Interviewer: What chemical problem does this site on human T cell receptor alpha variable 29/delta variable 5 pose?

Designer: Its strands expose aromatic and aliphatic side chains beside an aspartate and polar loops. A binder has to cover the greasy surface while giving partners to the polar groups it takes away from water. All structures and binding effects here are a prediction model's presumably reasonable guesses, and none is measured.

Interviewer: The target sequence is: QQKNDDQQVKQNSPSLSVQEGRISILNCDYTNSMFDYFLWYKKYPAEGPTFLISISSIKDKNEDGRFTVFLNKSAKHLSLHIVPSQPGDSAVYFCAAS

The starting antibody Fv is: VH: QVQLVQSGAEVKKPGASVKVSCKAFGYDFTQSTFHWVRQAPGQGLEWVGWIMPIAGDTNYAQKFQGRVTMTRDTSISTAYMELSRLRSDDTAVYYCARKYFNSVETDIWGQGTMVTVSS VL: DIQMTQSPSSVSASVGDRVTIACRASESIGYRLNWYQQRPGKAPQLLIYAASNLHSGVPSRFSGSGSGTDFTLTINSLQPEDFATYYCQQRHGLKSTFGGGTKLEIK

In silico complex, binder last:
Amino acid sequence: QQKNDDQQVKQNSPSLSVQEGRISILNCDYTNSMFDYFLWYKKYPAEGPTFLISISSIKDKNEDGRFTVFLNKSAKHLSLHIVPSQPGDSAVYFCAAS
Amino acid sequence: QVQLVQSGAEVKKPGASVKVSCKAFGYDFTQSTFHWVRQAPGQGLEWVGWIMPIAGDTNYAQKFQGRVTMTRDTSISTAYMELSRLRSDDTAVYYCARKYFNSVETDIWGQGTMVTVSS
Amino acid sequence: DIQMTQSPSSVSASVGDRVTIACRASESIGYRLNWYQQRPGKAPQLLIYAASNLHSGVPSRFSGSGSGTDFTLTINSLQPEDFATYYCQQRHGLKSTFGGGTKLEIK
Repeated sequence: QQKNDDQQVKQNSPSLSVQEGRISILNCDYTNSMFDYFLWYKKYPAEGPTFLISISSIKDKNEDGRFTVFLNKSAKHLSLHIVPSQPGDSAVYFCAAS
Repeated sequence: QVQLVQSGAEVKKPGASVKVSCKAFGYDFTQSTFHWVRQAPGQGLEWVGWIMPIAGDTNYAQKFQGRVTMTRDTSISTAYMELSRLRSDDTAVYYCARKYFNSVETDIWGQGTMVTVSS
Repeated sequence: DIQMTQSPSSVSASVGDRVTIACRASESIGYRLNWYQQRPGKAPQLLIYAASNLHSGVPSRFSGSGSGTDFTLTINSLQPEDFATYYCQQRHGLKSTFGGGTKLEIK
């Protein structure tokens, strides 16, 4: 059992429906400045999670193929950009911090 | 109830390799990182590295680069650490420990695995 | 890798004493420092995280302080169960290192 609400990570819109050929952006906020490592993963119904991309706290951007993660430490904000979006990108997305 | 159960003690000769396992119970294995820490007899703790099971990403202490490989099998909720080209100073108890996502620190340790390297 | 220098390497004390253990990082790590207690033959147990926060179930006689490069663990009014080895650990960035440990022995 964790006893500190500073460990909270929140997403506003975890589900993504895409328009093919567009940019999709997902956002995540965290409260604890001690987190060092951040990641995005997705989940399709009846399947295990699929890792997408990660970033350490010493960088503000990481890019892997169509996925780019941005980290703003002063705002405690993490975003995922998918460029371009594809039909297979429609899924439930999750951010996590460690 | 969350726990980590490690494989049994190993005796190896110099130049061999060892692979220690760490099986997770009671939580979603993919929602954490696993740290490996060793302790030579009568000595302090030494961080070896970590693996993130959801991605397979790893980070190793510099002194182990090129000799350690951390892997996992998500279907059986098990993390592994393999150390190659063993030397007598690799004799130690090897611990795994988990750090759950969205928490601030490691909170569960395995029982340790004694690895003895002798001629 | 960030080096952690821990002092003293051992201390001899009596029940009821106050003990202070120091840990110094080779570069600033902010508050990213943990303290662990290890009893003989057991895995380490987390005492303090983020320099000053007590882990669940840790008695209030333990306290941590410091930031940047200099950190302190204090044990007020030692109890028999406190005779153990104590380690600091830095968690700045993707890697970690432990201090050399401080063995606390009964006088």

How are residues named?

Designer: Numbering is sequential along each chain. Binder residues carry VH or VL, and all others belong to the target. Each step is compared with the working design, the best so far.

Interviewer: Does the variant with VH Met52Ser, Ile54Lys and Asn102His plus VL Gly93Ala lose or gain affinity?

Designer: It loses a great deal of predicted affinity, so the starting design stays. Originally, VH Met52 and Ile54 together cover Tyr37, Leu39, Tyr41, Pro49 and Phe51, while VH Asn102 hydrogen-bonds to the Ala97 backbone. Serine and lysine probably suit that hydrophobic patch poorly, but the variant has no reliable pose to inspect.

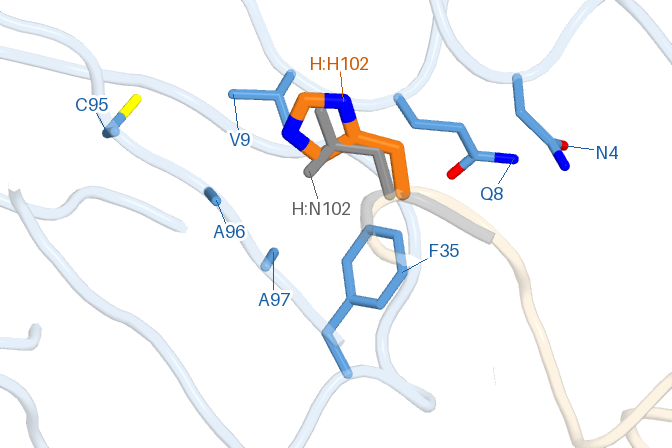
VH Asn102His is shown near Val9 and Ala97, with the old side chain gray, the new one orange and target residues blue. Only one of the repeated predictions is pictured each time, with dashes for its possible hydrogen bonds; a bond that most other predictions lack is treated as absent in the text.

Interviewer: Are VH Asn102Ile and Ser103Asp with VL Arg32Ile and Tyr49Ser harmful or helpful?

Designer: Very harmful in the prediction, and they are dropped. The new placement is uncertain. Isoleucine can reproduce neither the side-chain hydrogen bond from VH Asn102 to Ala97 nor the salt bridge from VL Arg32 to Asp36, which may contribute.

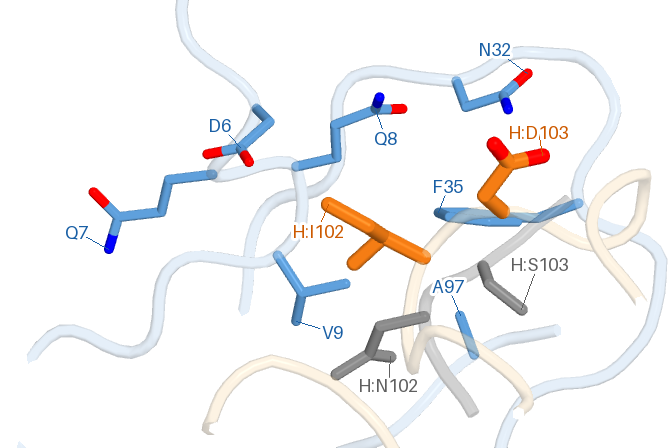
VH Asn102Ile and Ser103Asp are shown with Val9, Phe35 and Ala97.

Interviewer: Does VH Val104Asn strengthen or weaken the complex?

Designer: It is predicted to do neither, so valine stays. This CDR-H3 residue goes from grazing Asn32 to hydrogen-bonding with Asp5 and Gln7, while VL loses some packing on Met34 and Tyr37. Exposed hydrogen bonds compete with water, so they may add little.

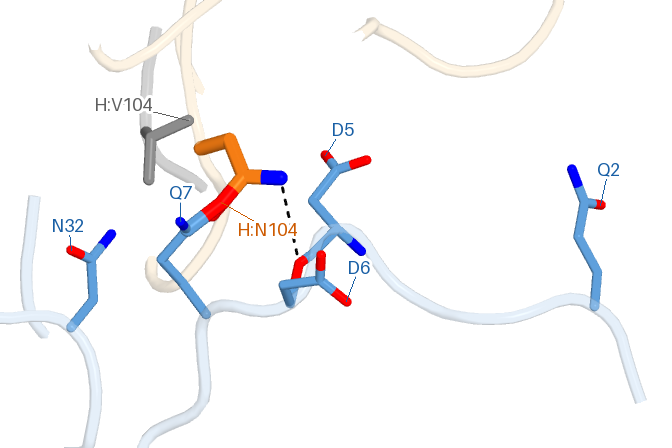
VH Val104Asn is shown with Asp5, Gln7 and Asn32.

Interviewer: Explain whether VH Thr33Ser, Ala55Met and Phe101Met with VL Arg91Tyr gain or lose affinity.

Designer: Computed affinity falls sharply, and none is kept. Beforehand, VH Ala55 rests against Phe51, and VH Phe101 against Leu39 and Ala96. Reshaping both contacts could spoil the fit, but without a dependable pose the cause stays open.

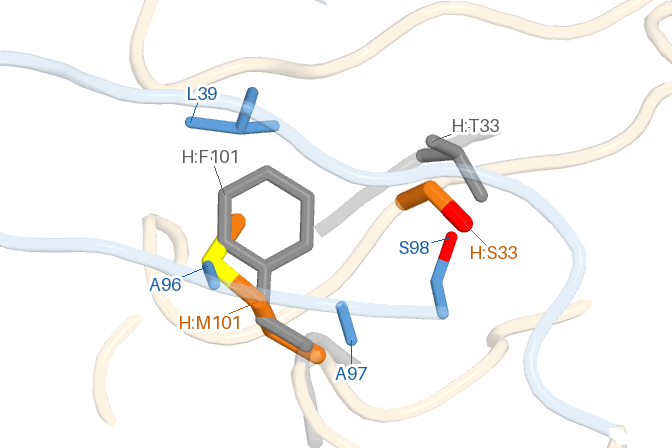
VH Phe101Met and Thr33Ser are shown with Leu39, Ala96 and Ser98.

Interviewer: Can I order VH Phe101Leu with VL Leu54Glu and Leu94His without worrying about losing binding?

Designer: Yes, binding is expected to hold steady, though the working design stays as it is. VH Leu101 keeps Ala96 but gives up Leu39. VL His94 retains Tyr37 and adds hydrogen bonds to Asp36, and the VL Glu54 backbone bonds to Gln2. Gains and losses may cancel.

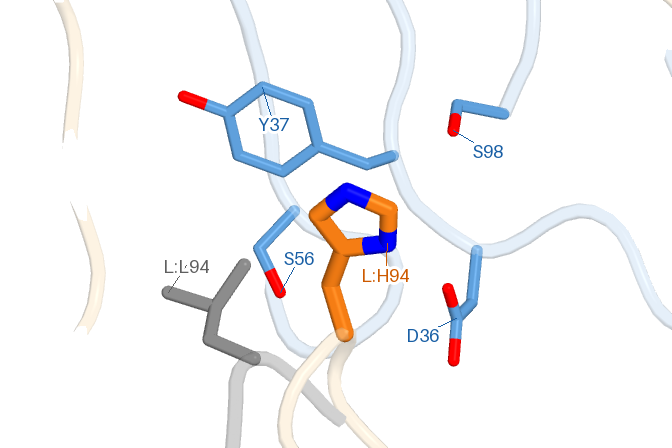
VL Leu94His is shown with Asp36, Tyr37, Ser56 and Ser98.

Interviewer: Tell me whether VH Phe101Asp and Ser103Thr with VL Arg32Met and Tyr49Gln lose or gain affinity.

Designer: They lose heavily in the model and are discarded. No trustworthy pose emerges. Aspartate brings charge to a position that faced Leu39 and Ala96, and methionine cannot form a salt bridge with Asp36. Either could be costly.

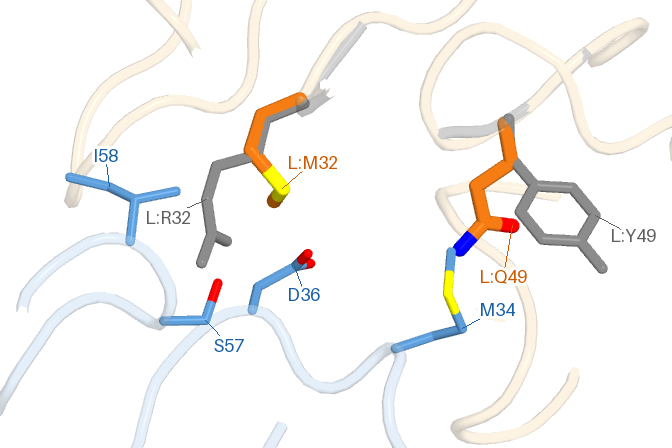
VL Arg32Met and Tyr49Gln are shown near Met34 and Asp36, with the old binder laid onto the new pose.

Interviewer: Is VH Asn102Trp with VL Arg32Tyr and Arg91His harmful or helpful?

Designer: Harmful, by prediction, so the set is left behind. The tryptophan keeps the backbone pairing with Ala97 and spreads onto Tyr30, Phe35 and Cys95. However, the Asp36 salt bridge disappears, VH Gln31 loses its bond to Tyr41, and VL Leu94 leaves Tyr37 and Ser56. Extra packing in one place apparently fails to repay losses elsewhere.

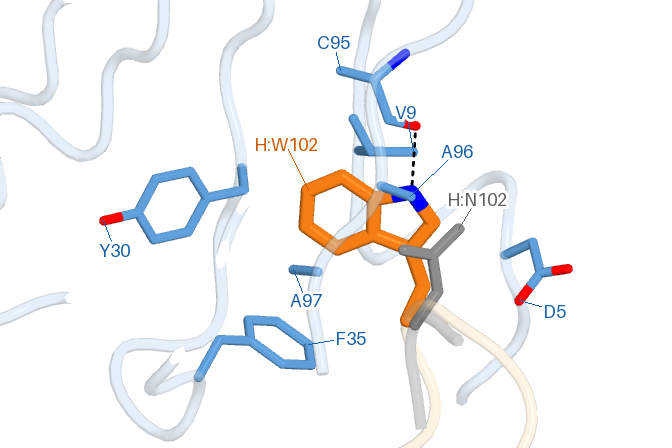
VH Asn102Trp is shown with Val9, Tyr30, Phe35, Cys95 and Ala97.

Interviewer: Does VL Gly93Lys strengthen or weaken the complex?

Designer: It strengthens the modelled complex and joins the working design. The glycine in CDR-L3 only brushes Asp36, and lysine has no lasting contact, so direct contacts don't explain the gain. The effect may be indirect: VH Ile54 now reaches Leu39, VH Asp57 bonds to Ser54, and VL Arg32 bonds to the Phe35 backbone.

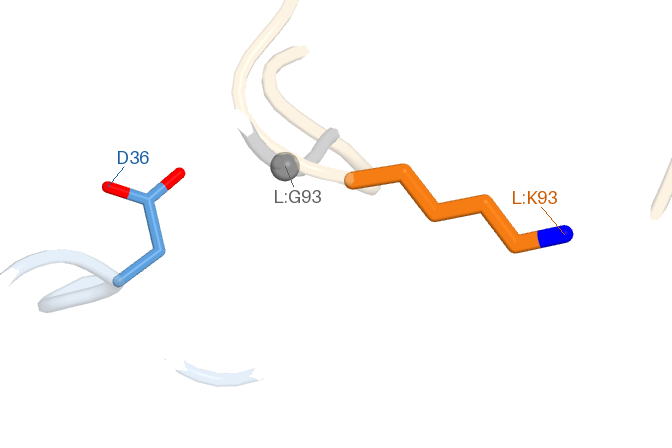
VL Gly93Lys is shown with Asp36.

Interviewer: Explain whether VH Gln31Phe and Met52Ile with VL Arg32Lys gain or lose affinity.

Designer: They gain slightly in predicted affinity, and all are carried forward. In CDR-H1, VH Phe31 trades a hydrogen bond to Tyr41 for packing against Tyr41 and Ala96. VH Ile52 holds Tyr37 but releases Leu39. VL Lys32 stays against Met34 without arginine's salt bridge or hydrogen bonds. The aromatic packing may outweigh those losses, though nothing isolates it.

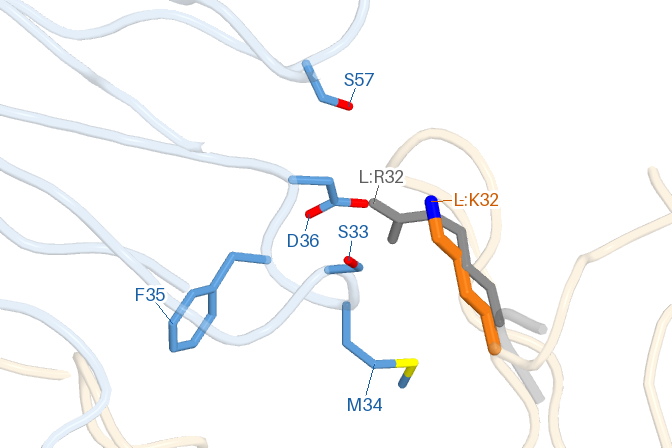
VL Arg32Lys is shown with Ser33, Met34, Phe35 and Asp36.

Interviewer: Can I order VL Asn53Lys without risking binding?

Designer: Yes, predicted binding holds steady, but the replacement is not adopted at this step. Neither side chain engages the target consistently from this CDR-L2 position, and new VH contacts with Gln1 bring no evident benefit.

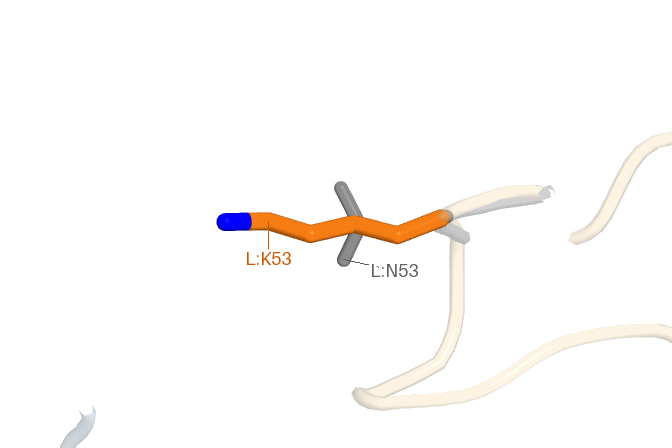
VL Asn53Lys is shown with no target residue close enough to draw.

Interviewer: Do VH Phe34Ile, Ala55Ser and Phe101Leu with VL Gly30Ser lose or gain affinity?

Designer: Neither gain nor loss is predicted, and the working design stands. VH Ser55 keeps Phe51 and adds a hydrogen bond to Tyr37, while VH Leu101 keeps Ala96 and Ser98 but loses Leu39. The other two positions make no stable target contact. Again, VH position 101 seems not to need a ring.

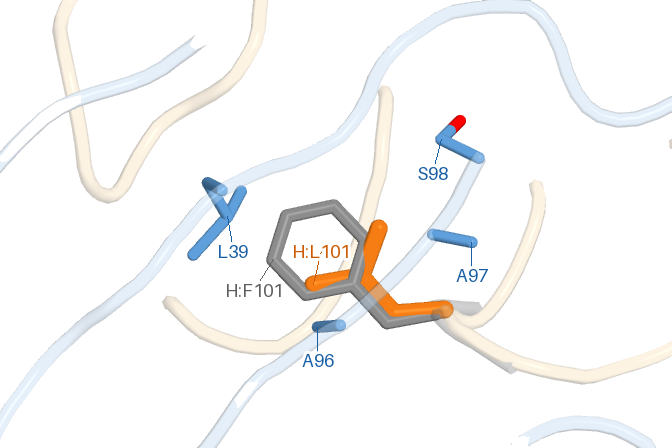
VH Phe101Leu is shown with Leu39, Ala96 and Ser98.

Interviewer: Are VH Thr30Ile and Phe101Leu with VL Tyr31Lys and Asn53Lys harmful or helpful?

Designer: Helpful in the prediction, and all enter the working design. VH Ile30 settles against Pro49, which threonine only skimmed, and VH Phe31 joins it there. VH Leu101 retains Ala96, VL Lys31 gives up tyrosine's contacts with Ser33, and VL Lys53 just reaches Asn32. Better nonpolar cover for the proline is a plausible reason, but the credit belongs to the group.

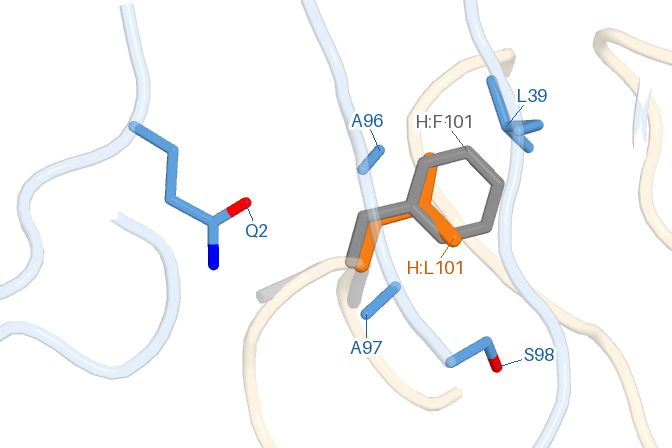
VH Phe101Leu is shown with Gln2, Leu39, Ala96 and Ser98.

Interviewer: Do VH Phe31Leu, Tyr100Glu and Glu105Lys with VL Lys53Asn strengthen or weaken the complex?

Designer: They do neither in the model and are not kept. VH Leu31 holds Tyr41 but loses Pro49, while VH Lys105 gains a salt bridge to Asp6, perhaps in compensation. VH position 100 has no regular partner before or after, which may be why charge is tolerated there.

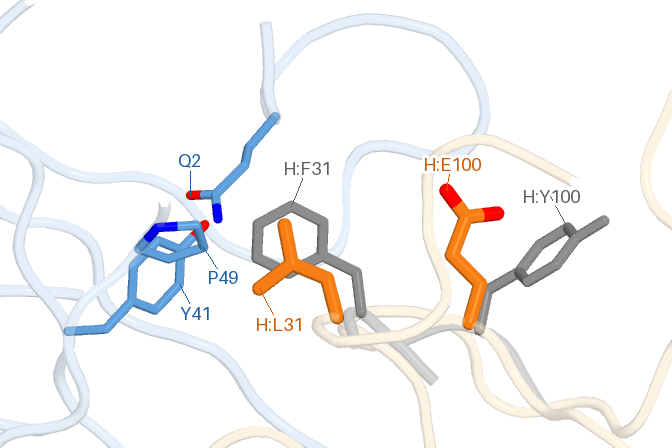
VH Phe31Leu and Tyr100Glu are shown with Gln2, Tyr41 and Pro49.

Interviewer: Explain whether VH Val104Ile with VL Arg91His and Lys93Gly gains or loses affinity.

Designer: Neither; computed affinity is conserved, and nothing carries forward. VH Ile104 keeps Asn32 and Phe35 but loses Met34, and VL His91 also loosens contact with Met34. The VL Gly93 backbone bonds to Asp36 in place of VL Leu94. Lysine's earlier advantage may therefore depend on its surroundings.

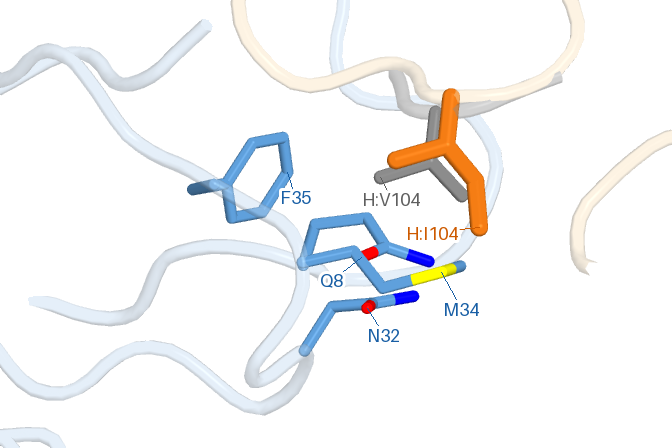
VH Val104Ile is shown with Asn32, Met34 and Phe35.

Interviewer: Can I order VH Ala55Phe, Asn102Ser and Val104Gln with VL Lys93Asn without losing binding?

Designer: Yes, binding is expected to stay level, so the working design is unchanged. The pose shifts: VH Phe55 extends from Phe51 onto Tyr41 and Pro49 as VH Ile30 and Phe31 lose their hold there. VH Gln104 turns toward Asp6 and Gln8, and VL Asn93 meets Asp36 and Ile58. VH Ser102 preserves the bonds to Ala97, suggesting that another small polar residue can serve.

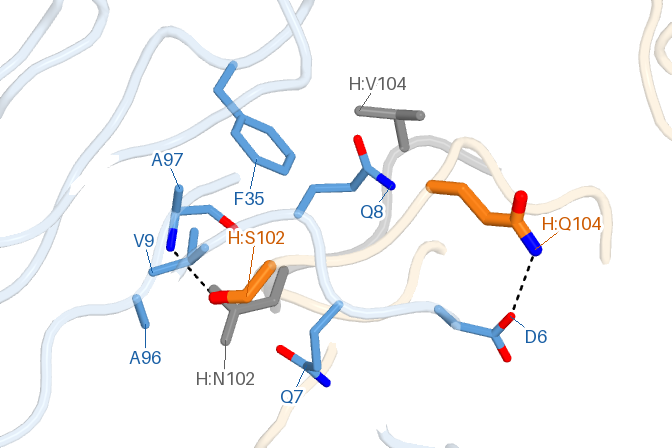
VH Asn102Ser and Val104Gln are shown with Asp6, Gln8, Val9 and Ala97.

Interviewer: Tell me whether VH Thr33His, Tyr100Ile and Leu101Glu lose or gain affinity.

Designer: They bring a large predicted loss and are rejected. VH His33 still bonds to Ser98 and VH Glu101 still lies against Ala96, but VH Ile54 loses Leu39 and VH Asn102 loses Ala96. A carboxylate on this nonpolar surface probably pays to shed its water. That fits the earlier aspartate variant, although neither acid appears alone.

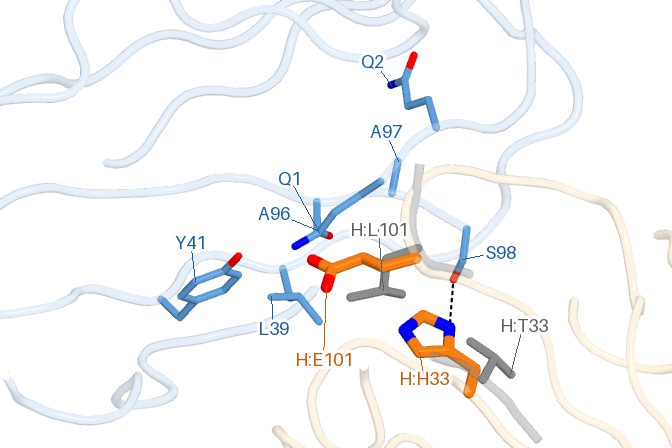
VH Leu101Glu and Thr33His are shown with Leu39, Ala96 and Ser98.

Interviewer: Is VH Val104Asn harmful or helpful in the present working design?

Designer: Neither; it is predicted to be roughly neutral, and valine remains. Packing against Asn32, Met34 and Phe35 gives way to a hydrogen bond with Asn32, while VH Tyr27 picks up Gln1 and Lys3. This position seems to accept either polar or nonpolar side chains.

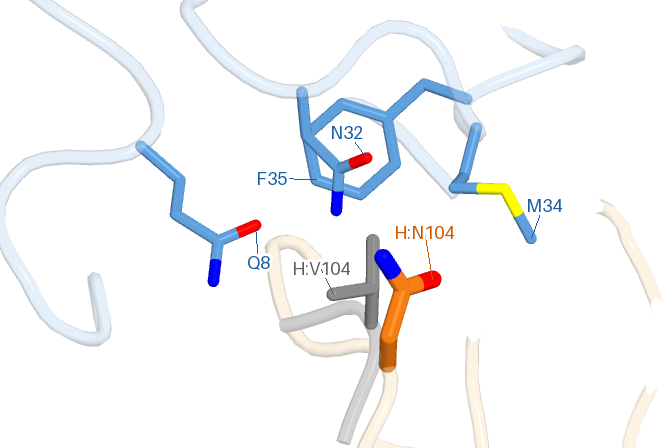
VH Val104Asn is shown with Asn32, Met34 and Phe35.

Interviewer: Does VL Lys32Arg strengthen or weaken the complex?

Designer: It does neither in the prediction, so lysine stays. Arginine keeps Met34 and restores the Asp36 salt bridge and the bonds to the backbone from Ser33 to Phe35. Meanwhile, VH Val104 loses Asn32 and Phe35, which may offset the richer polar network.

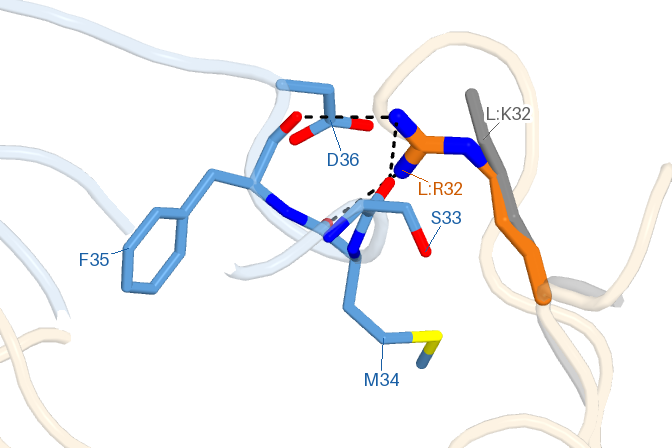
VL Lys32Arg is shown with Ser33, Met34, Phe35 and Asp36.

Interviewer: Explain whether VH Tyr27His and Ala55Ile with VL Arg91His gain or lose affinity.

Designer: Modelled affinity drops steeply, and they are set aside. VH position 27 has no steady partner either way, and VL His91 eases off Met34. VH Ile55 keeps Phe51 and reaches Tyr37, but VH Trp50 and Asp57 lose their packing on that tyrosine, and VH Ile54 loses Leu39. Branching near the backbone might disturb CDR-H2. Size alone seems insufficient, since phenylalanine was tolerated there, and no replacement can be singled out.

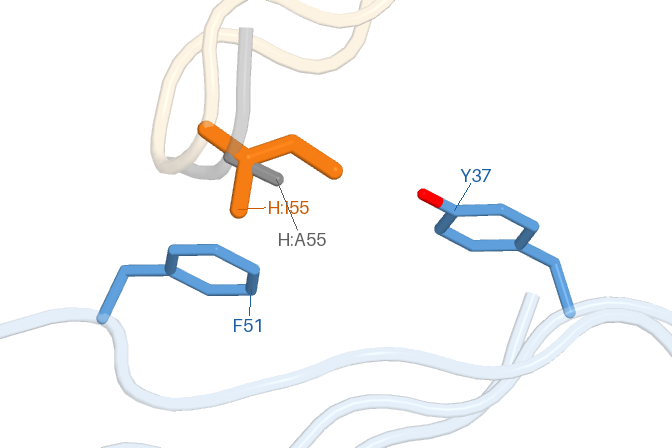
VH Ala55Ile is shown with Tyr37 and Phe51.

Interviewer: Which design ranks best overall?

Designer: The one carrying VH Thr30Ile, Gln31Phe, Met52Ile and Phe101Leu with VL Tyr31Lys, Arg32Lys, Asn53Lys and Gly93Lys. It is predicted to bind far better than the start, with a confidently modelled interface.

Its sequence is: VH: QVQLVQSGAEVKKPGASVKVSCKAFGYDFIFSTFHWVRQAPGQGLEWVGWIIPIAGDTNYAQKFQGRVTMTRDTSISTAYMELSRLRSDDTAVYYCARKYLNSVETDIWGQGTMVTVSS VL: DIQMTQSPSSVSASVGDRVTIACRASESIGKKLNWYQQRPGKAPQLLIYAASKLHSGVPSRFSGSGSGTDFTLTINSLQPEDFATYYCQQRHKLKSTFGGGTKLEIK

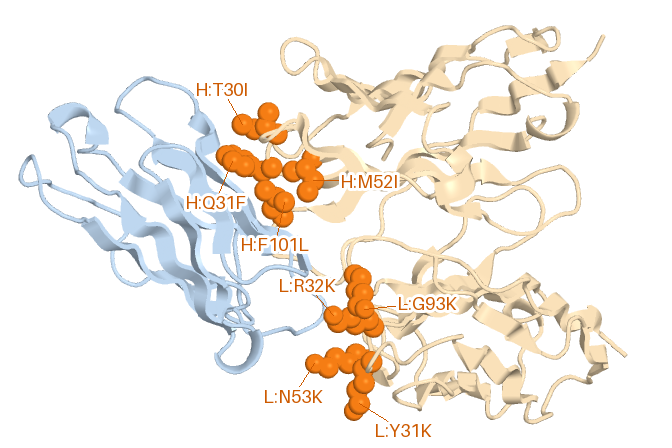
The whole final complex is shown with the target pale blue, the binder pale orange and side chains that differ from the start as orange spheres.

Interviewer: What does this target want from a binder?

Designer: The predictions favor hydrophobic side chains at VH positions 30, 31, 52 and 54, covering Pro49, Tyr41, Tyr37 and Leu39. VH Trp50 and Ala55 extend that cover over Tyr37 and Phe51, while VH Asp57 hydrogen-bonds to Tyr37 and Ser54, and VH Thr33 to Ser98. They favor leucine or phenylalanine at VH 101 against Ala96, followed by asparagine or serine at VH 102 to bond with the Ala97 backbone. VH 104 is more permissive.

In VL, they favor lysine or arginine at position 32 beside Met34, and lysine at 93 in at least one setting. They disfavor variants with an acid at VH 101, a bulky or nonpolar residue at VH 102, polar residues at VH 52 and 54, or an uncharged residue at VL 32, though those warnings all come from combined replacements. Extra contacts alone, especially with the target's N-terminal residues, do not reliably improve predicted binding.